# Editing a nanobody against cytidine deaminase

Our starting nanobody lies across a helix and a neighboring strand of its target, a bacterial cytidine deaminase.

Target: MNDGIFKKEWLTEVLEAQSRAYTPYSNFNVGALLITEDDEYIYGANIENAAYPASICAERTALVSAYANNKKKFKAIVIVTDAPGPASPCGVCRQVMKELCHDEMPVYLTSKTGEVIKRTVDDLLPLGFSGKDMD

Starting binder: QVQLVESGGGLVQAGGTLKLSCAASGSISNINVMAWYRQAPGKQRELVASITSRDYTIYADSVKGRFTISKDNAENTLYLRMNSLKPEDTAVYYCKASVRRGIVYRHYWGQGTQVTVSS

Computed backbone of the complex, before any changes:
């Protein structure tokens, strides 16, 4: 598995995912590309709601659709935003990744100009709440 | 299953023009992103140009203004028109497509076509 190696072709795919965003309130588009263990892509994009707490981030759209379709093993996620450089996920999306992804899974934070920063799920939410805390 | 077949490569003198084609066949009703990549001997494969389902295009800096990506949806064919060719453009050129299968996208590569630019 090439879990620690970013592939440049992922940039074109995550930009396609970003184009699917629904952002009438912020006009700030986020795309997510979830890479399964079988090297398949699942797209995510943020979907805003007038009731702001009902909005769903790009990472979460990808992960929940993957789970609903019985795709539960991932080797990476790639995130792009309209920010001028790589931007980190919000706290809700960090918690969703902590629940559904392996702690060491790469999270690639990218920009439209091609900058890439590598983190892991654990880097983004250290000491995060998990099912282990409920035992 | 999707097959991608590149054609149009060859030997050309510097400053010349080539047009590459990539014909897609098989289960192609849901082609999404298509792209050209190239690999020179001893180098990593690099993006040359890509085109999304909504015709948004991306070019490598090294080819901007010289190369044009386009597609013909009726013929399921991707093109790369290469003008002002330089010896540095010498490489095997590969076509790539992503294709939707339910909620996942699978990606396919062609076998490549050699482009050689003489000085």
């Amino acid at each position: 598995m090439n879990d620690g190696i970013f592939k440049k072709e992922w940039l074109t795919e995550v930009l396609e995912a970003q184009s699917r965003a629904y952002t009438p309130y912020s006009n700030f588009n986020v795309g997510a590309l979830l890479i399964t263990e079988d090297d398949e892509y699942i797209y995510g994009a943020n979907i805003e709601n007038a009731a702001y707490p009902a909005s769903i981030c790009a990472e979460r759209t990808a992960l929940v659709s993957a789970y609903a379709n019985n795709k539960k093993k991932f080797k990476a996620i790639v995130i792009v935003t309209d920010a001028p450089g790589p931007a980190s996920p919000c706290g809700v999306c960090r918690q969703v990744m902590k629940e559904l992804c392996h702690d060491e899974m790469p999270v690639y934070l990218t920009s439209k100009t091609g900058e890439v920063i590598k983190r892991t799920v654990d880097d983004l939410l250290p000491l995060g709440f998990s099912g282990k805390d409920m035992d | 299953q999707v097959q991608l077949v590149e054609s149009g490569g060859g030997l050309v003198q510097a400053g010349g023009t080539l047009k590459l084609s990539c014909a897609a066949s098989g289960s192609i009703s849901n082609i999404n992103v298509m792209a050209w990549y190239r690999q020179a001997p001893g180098k990593q494969r690099e993006l040359v140009a890509s085109i999304t389902s909504r015709d948004y295009t991306i070019y490598a800096d090294s080819v901007k203004g010289r190369f044009t990506i386009s597609k013909d949806n009726a013929e399921n064919t991707l093109y790369l028109r290469m003008n002002s060719l330089k010896p540095e453009d010498t490489a095997v050129y590969y076509c790539k497509a992503s294709v939707r299968r339910g909620i996942v996208y699978r990606h396919y590569w062609g076998q490549g076509t050699q482009v050689t630019v003489s000085s």

Numbering runs sequentially along each chain. The binder's CDR1 and CDR2 loops meet the helix bearing target Thr12 and Glu16. In CDR3, binder Tyr105 pairs backbones with target Tyr41, and binder Arg106 forms a salt bridge with target Glu40.

Structures and binding effects here are all computed, not measured. Each mutant is built on the incumbent, the best design so far, and compared with it.

## Ser50 to Leu

Problem: Is predicted binding worse or better with Ser50 to Leu?

Solution: Worse. This CDR2 serine only grazes target Thr12, and leucine yields no reliable pose, perhaps for lack of room. Ser50 stays.

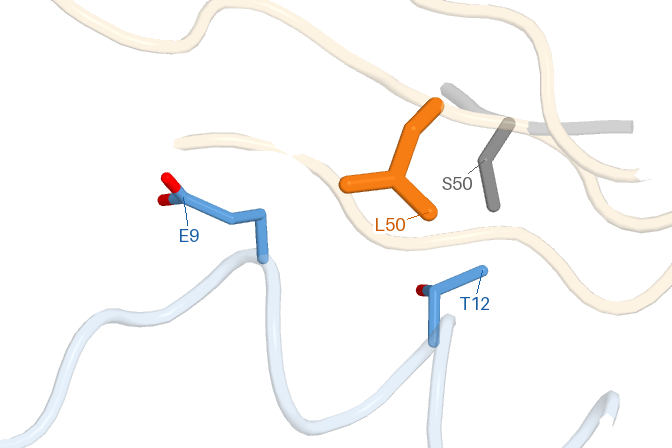
Ser50 to Leu near target Glu9 and Thr12, with the old side chain gray, the new orange and target residues blue. Only one of the repeated predictions is pictured each time, with dashes for its possible hydrogen bonds; the text goes by what most predictions agree on, which may be fewer bonds.

## Ser50 to Thr, Tyr105 to Gly

Problem: Where does this mutant stand against the incumbent in predicted binding?

Solution: Level, so neither edit is kept. Threonine rests against target Thr12. Glycine gives up the tyrosine's packing and its hydrogen bond to target Arg20, yet retains the backbone bond to target Tyr41, which needs no side chain.

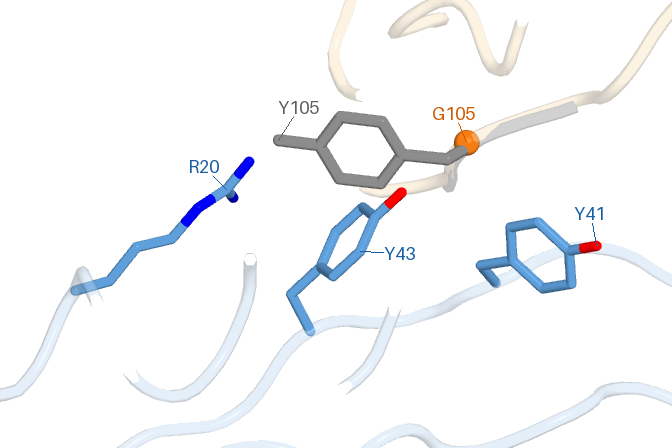
Tyr105 to Gly beside target Arg20, Tyr41 and Tyr43.

## Tyr56 to Glu, Arg100 to Leu

Problem: True or false: these edits weaken predicted binding.

Solution: False; it improves, and both are kept. Neither old residue holds a steady contact. Glu56 in CDR2 merely brushes target Leu15, while Leu100 in CDR3 makes no lasting contact. Elsewhere, binder Ser53 and Tyr59 gain backbone hydrogen bonds to target Glu16 and Lys8, while other bonds disappear. The contacts offer no clear explanation.

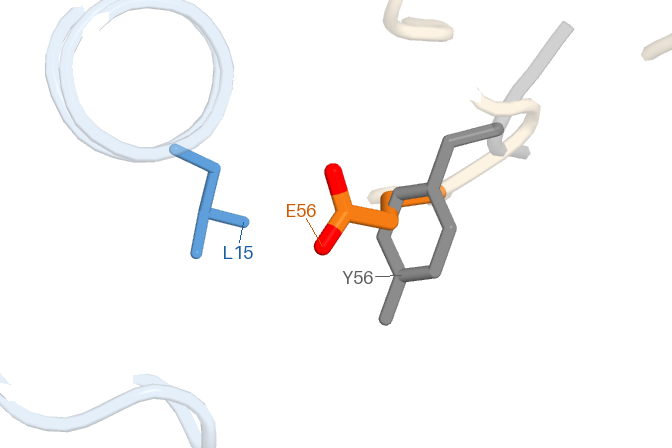
Tyr56 to Glu near target Leu15.

## Ser50 to Ile, Arg54 to Tyr

Problem: Does this pair enhance predicted binding?

Solution: No, it reduces it sharply and is dropped. In the incumbent, Ser50 hydrogen-bonds to target Thr12, and CDR2's Arg54 lies against target Ser19. The mutant has no dependable pose. Isoleucine lacks serine's hydroxyl, but either edit could be responsible.

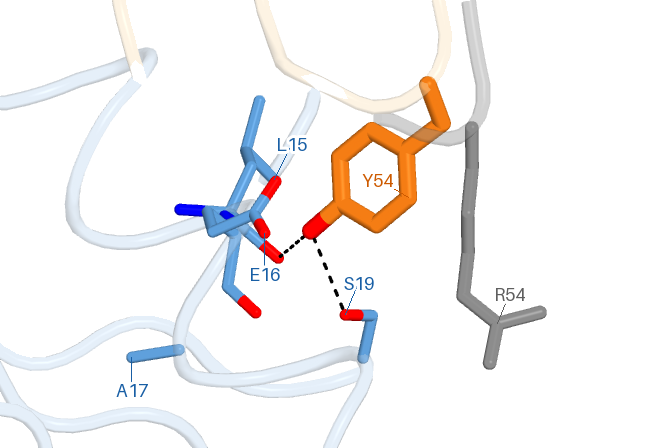
Arg54 to Tyr near target Leu15, Glu16 and Ser19.

## Ser53 to Glu, Tyr105 to Leu

Problem: Is modelled binding worse or better with these edits?

Solution: Neither, and the incumbent stays. Glu53 keeps the backbone bond to target Glu16 but replaces serine's other hydrogen bond with a close like charge. Leu105 loses target Arg20 while packing against Tyr41 and Tyr43. Binder Arg106 also loses its salt bridge. Gains and losses may cancel.

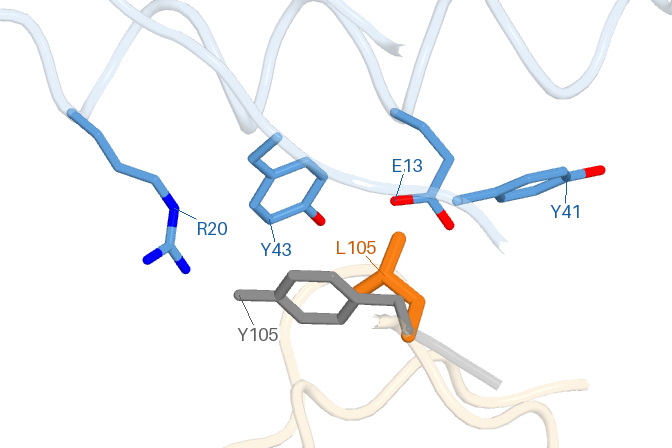
Tyr105 to Leu beside target Arg20, Tyr41 and Tyr43.

## Ile58 to Val

Problem: Where does Ile58 to Val stand in predicted binding?

Solution: Level with the incumbent. Both side chains at this CDR2 position touch target Lys8 and Thr12, so isoleucine's extra carbon seems to add little. Ile58 remains.

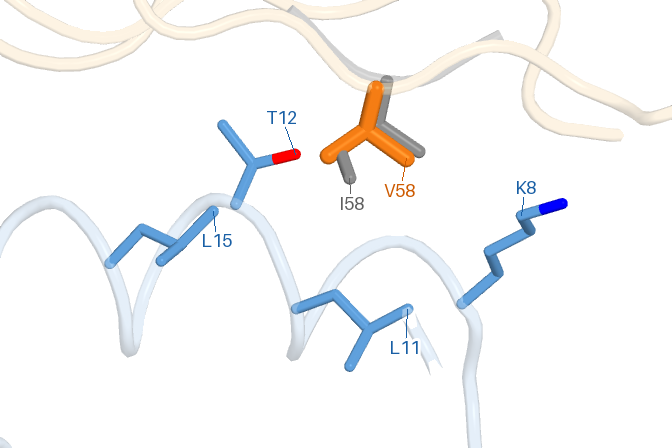
Ile58 to Val near target Lys8, Leu11, Thr12 and Leu15.

## Tyr59 to Arg, Ile103 to Arg

Problem: True or false: this mutant is expected to bind less well than the incumbent.

Solution: True, by a wide margin, so it is discarded. Tyr59 bonds through its backbone to target Lys8, and CDR3's Ile103 nestles against target Ile42 and Asn69. No convincing pose survives. A long, charged arginine may suit Ile103's partly nonpolar site poorly, though that edit is not tested alone.

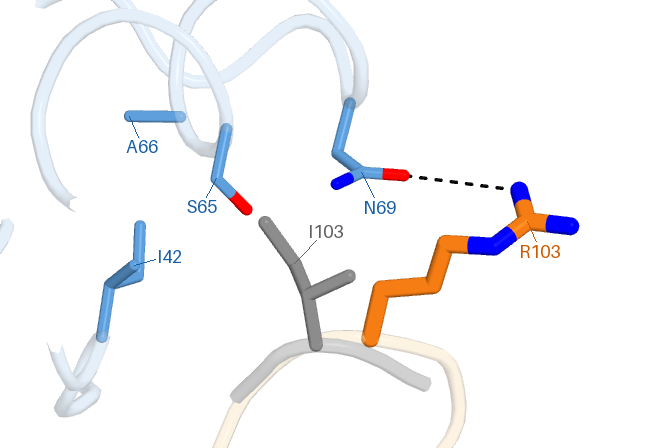
Ile103 to Arg near target Ile42, Ser65, Ala66 and Asn69.

## Ser50 to Tyr

Problem: Does Ser50 to Tyr enhance computed binding?

Solution: No, it reduces it, and Ser50 stays. Tyrosine touches target Thr12 but loses the hydrogen bond to it. Framework contacts rearrange, with binder Tyr37 losing its bond to target Glu9. As with leucine, bulk seems awkward here.

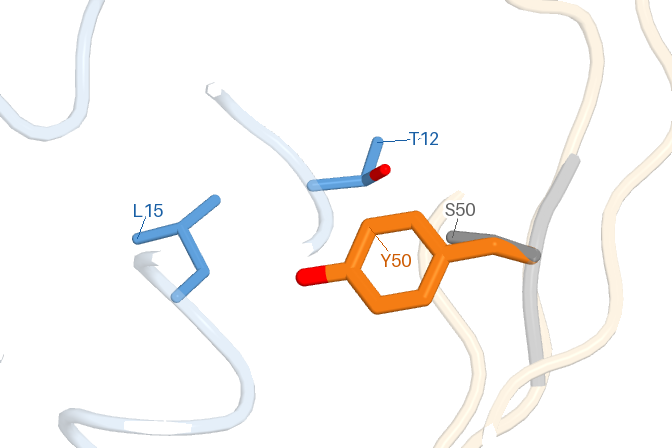
Ser50 to Tyr near target Thr12 and Leu15, with the old binder overlaid on the new pose.

## Thr52 to Pro, Tyr105 to His

Problem: Is predicted binding worse or better with this pair?

Solution: Far worse, and neither is kept. CDR2's Thr52 sits against target Thr12 and Glu16, while Tyr105 contacts target Arg20, Tyr41 and Tyr43. The mutant's placement is uncertain. Since position 105 has tolerated other replacements, the likelier cause is proline constraining the CDR2 backbone.

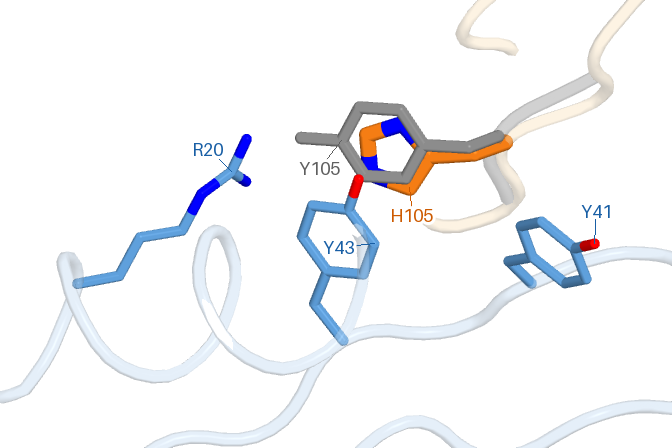
Tyr105 to His beside target Arg20, Tyr41 and Tyr43.

## Ile103 to His, Arg106 to Tyr

Problem: Where do these edits leave predicted binding?

Solution: Far behind the incumbent, which stays. They remove the isoleucine that meets target Ile42 and Asn69 and the arginine that pairs with target Glu40. No trustworthy pose emerges. A more polar residue at 103 is again suspect, but Tyr106 may share the blame.

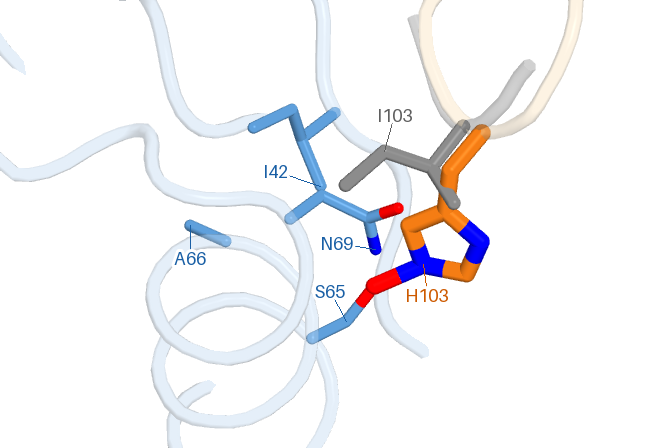
Ile103 to His near target Ile42, Ser65, Ala66 and Asn69.

## Val33 to Lys

Problem: True or false: Val33 to Lys weakens modelled binding.

Solution: False; it is about unchanged, and Val33 stays. This CDR1 valine covers target Thr12, Glu13 and Glu16, whereas lysine only skims Glu13. The binder shifts, losing its Asn32 contacts but perhaps compensating with new bonds from framework Gln44 and a salt bridge from Lys96 to target Glu13.

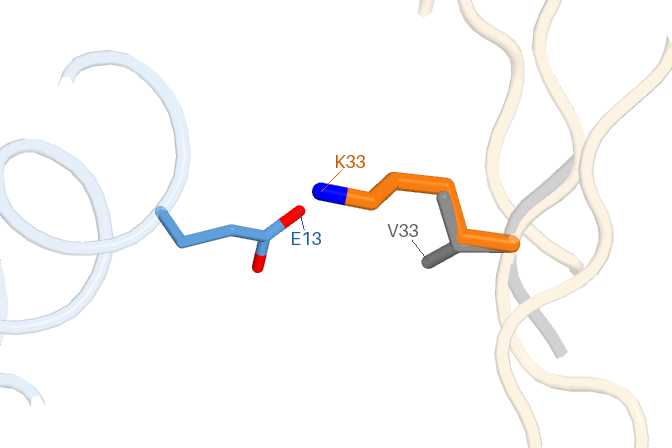
Val33 to Lys near target Glu13, with the old binder overlaid on the new pose.

## Tyr105 to His, Arg106 to Gln

Problem: Does this pair enhance predicted binding?

Solution: Yes, and both edits enter the incumbent. His105 loses the bond to target Arg20 but keeps the backbone pairing and packs against target Tyr41 and Tyr43. Gln106 makes no steady contact, removing both the salt bridge to target Glu40 and a like charge near target Lys71. Relieved repulsion may help, though the edits' effects cannot be separated.

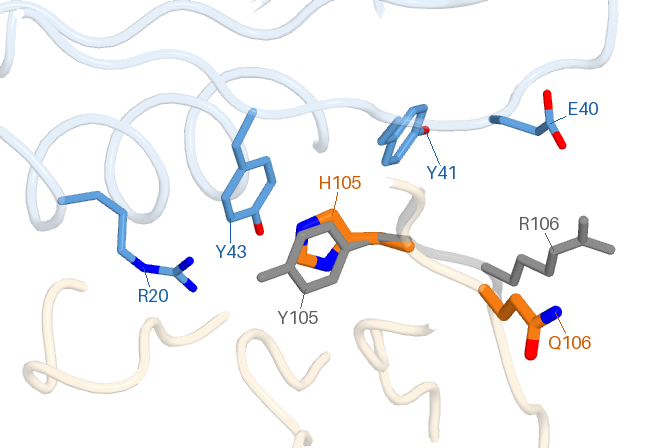
Tyr105 to His and Arg106 to Gln near target Arg20, Glu40, Tyr41 and Tyr43.

## Ser53 to Lys, Ser98 to Tyr

Problem: Is computed binding worse or better with these edits?

Solution: Much worse, so both serines stay. Ser53 hydrogen-bonds to target Glu16, and CDR3's Ser98 to target Glu13. Their replacements give no credible pose. Although lysine complements the acidic surface, one or both side chains may be too large.

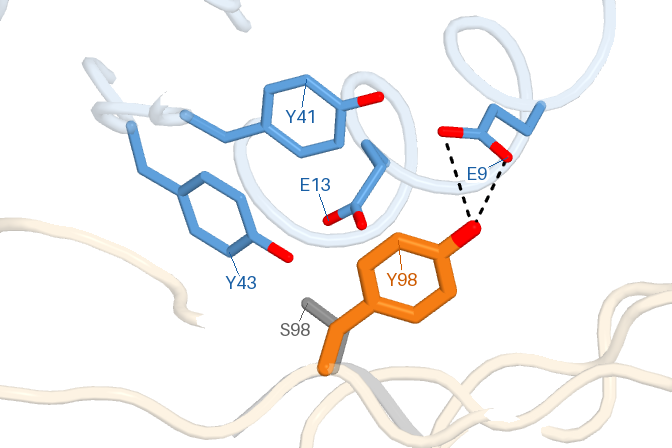
Ser98 to Tyr near target Glu9, Glu13, Tyr41 and Tyr43.

## Arg54 to Gly, Tyr59 to His

Problem: Where does this mutant stand in predicted binding?

Solution: Behind the incumbent, and it is set aside. Gly54 loses the contact with target Ser19 and scarcely reaches Glu16. His59 only brushes target Lys8, without the former backbone bond. Either loss could loosen CDR2's hold on the helix.

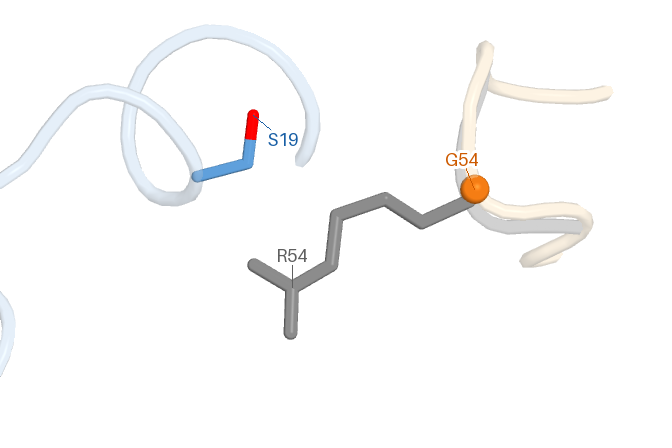
Arg54 to Gly near target Ser19.

## Arg54 to Asn, His105 to Phe

Problem: True or false: these edits weaken predicted binding.

Solution: True, greatly, and neither is kept. Asn54 only grazes target Glu16 and Ser19. Phe105 retains the backbone bond and packing on target Tyr43, but stops packing against Tyr41. Binder Glu56 gains a salt bridge to target Lys112. These modest changes do not fully explain so large a drop.

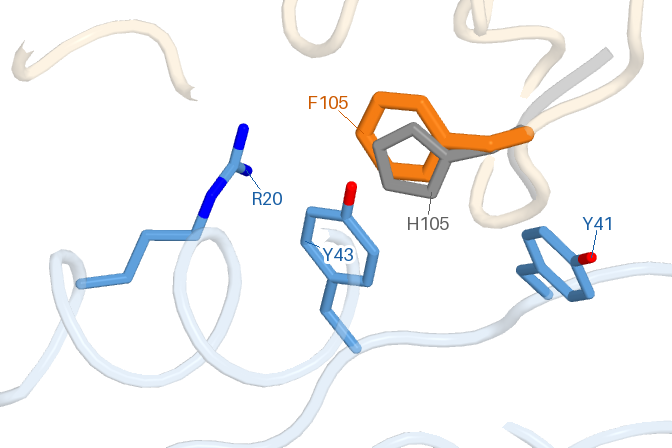
His105 to Phe beside target Arg20, Tyr41 and Tyr43.

## His105 to Val

Problem: Does His105 to Val enhance modelled binding?

Solution: Yes, and this mutant becomes the incumbent. Valine preserves histidine's backbone bond and its packing against target Tyr41 and Tyr43. Binder Leu100 now reaches Tyr43 too, while binder Val104 trades target Ile42 for Lys71. Compact, branched valine favors strand geometry and may leave room for Leu100.

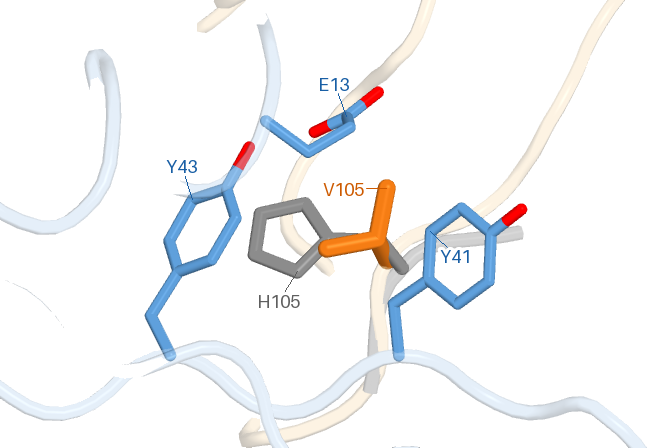
His105 to Val near target Glu13, Tyr41 and Tyr43.

## Val104 to Leu

Problem: Is predicted binding worse or better with Val104 to Leu?

Solution: Neither, so Val104 stays. Leucine at this CDR3 position keeps contact with target Glu40 and exchanges Lys71 for Ile42, apparently an even trade.

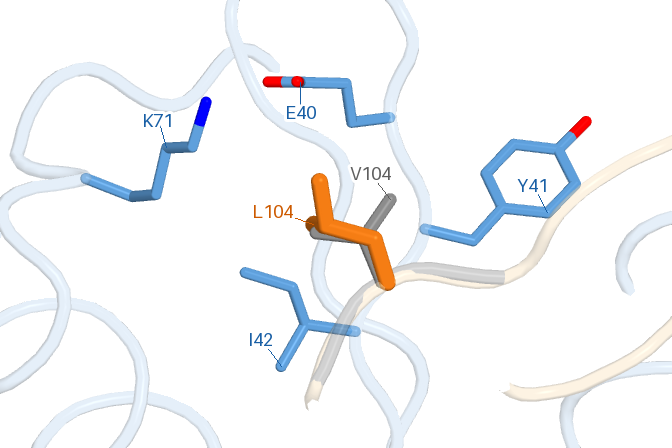
Val104 to Leu near target Glu40, Tyr41, Ile42 and Lys71.

## What this target wants

The best design carries Tyr56 to Glu, Arg100 to Leu, Tyr105 to Val and Arg106 to Gln. It is predicted to bind far better than the starting nanobody, with a confidently modelled interface.

Final binder: QVQLVESGGGLVQAGGTLKLSCAASGSISNINVMAWYRQAPGKQRELVASITSRDETIYADSVKGRFTISKDNAENTLYLRMNSLKPEDTAVYYCKASVLRGIVVQHYWGQGTQVTVSS

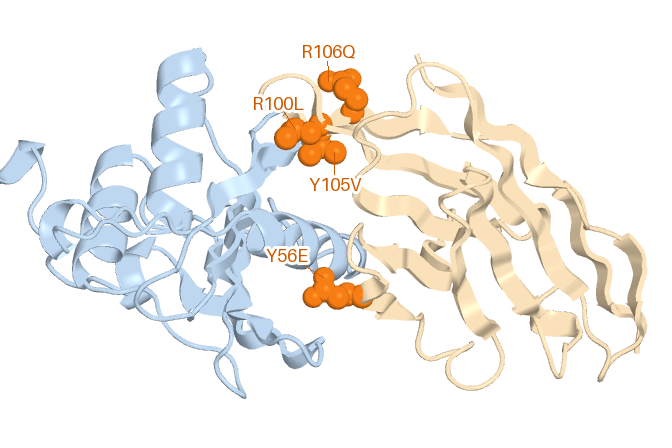
The final complex, with the target pale blue, the binder pale orange and side chains that differ from the start as orange spheres.

Along the target helix, the predictions favor small hydroxyl-bearing residues: binder Ser50 facing Thr12, Ser53 facing Glu16 and Ser98 facing Glu13. Binder Val33, Thr52 and Ile58 supply packing, while binder Asp61 and Lys96 pair with target Lys8 and Glu9.

Along the target strand, they favor a backbone bond from binder position 105 to Tyr41, with valine there and nonpolar neighbors at 100, 103 and 104. Neither the tyrosine's bond to target Arg20 nor the salt bridge to target Glu40 appears necessary.

The clearest thing to avoid is bulk at binder position 50. Proline at 52, lysine at 53 combined with tyrosine at 98, and replacements of Arg54, Tyr59 or Ile103 also fare poorly in the predictions, though all come from paired edits that leave individual blame uncertain.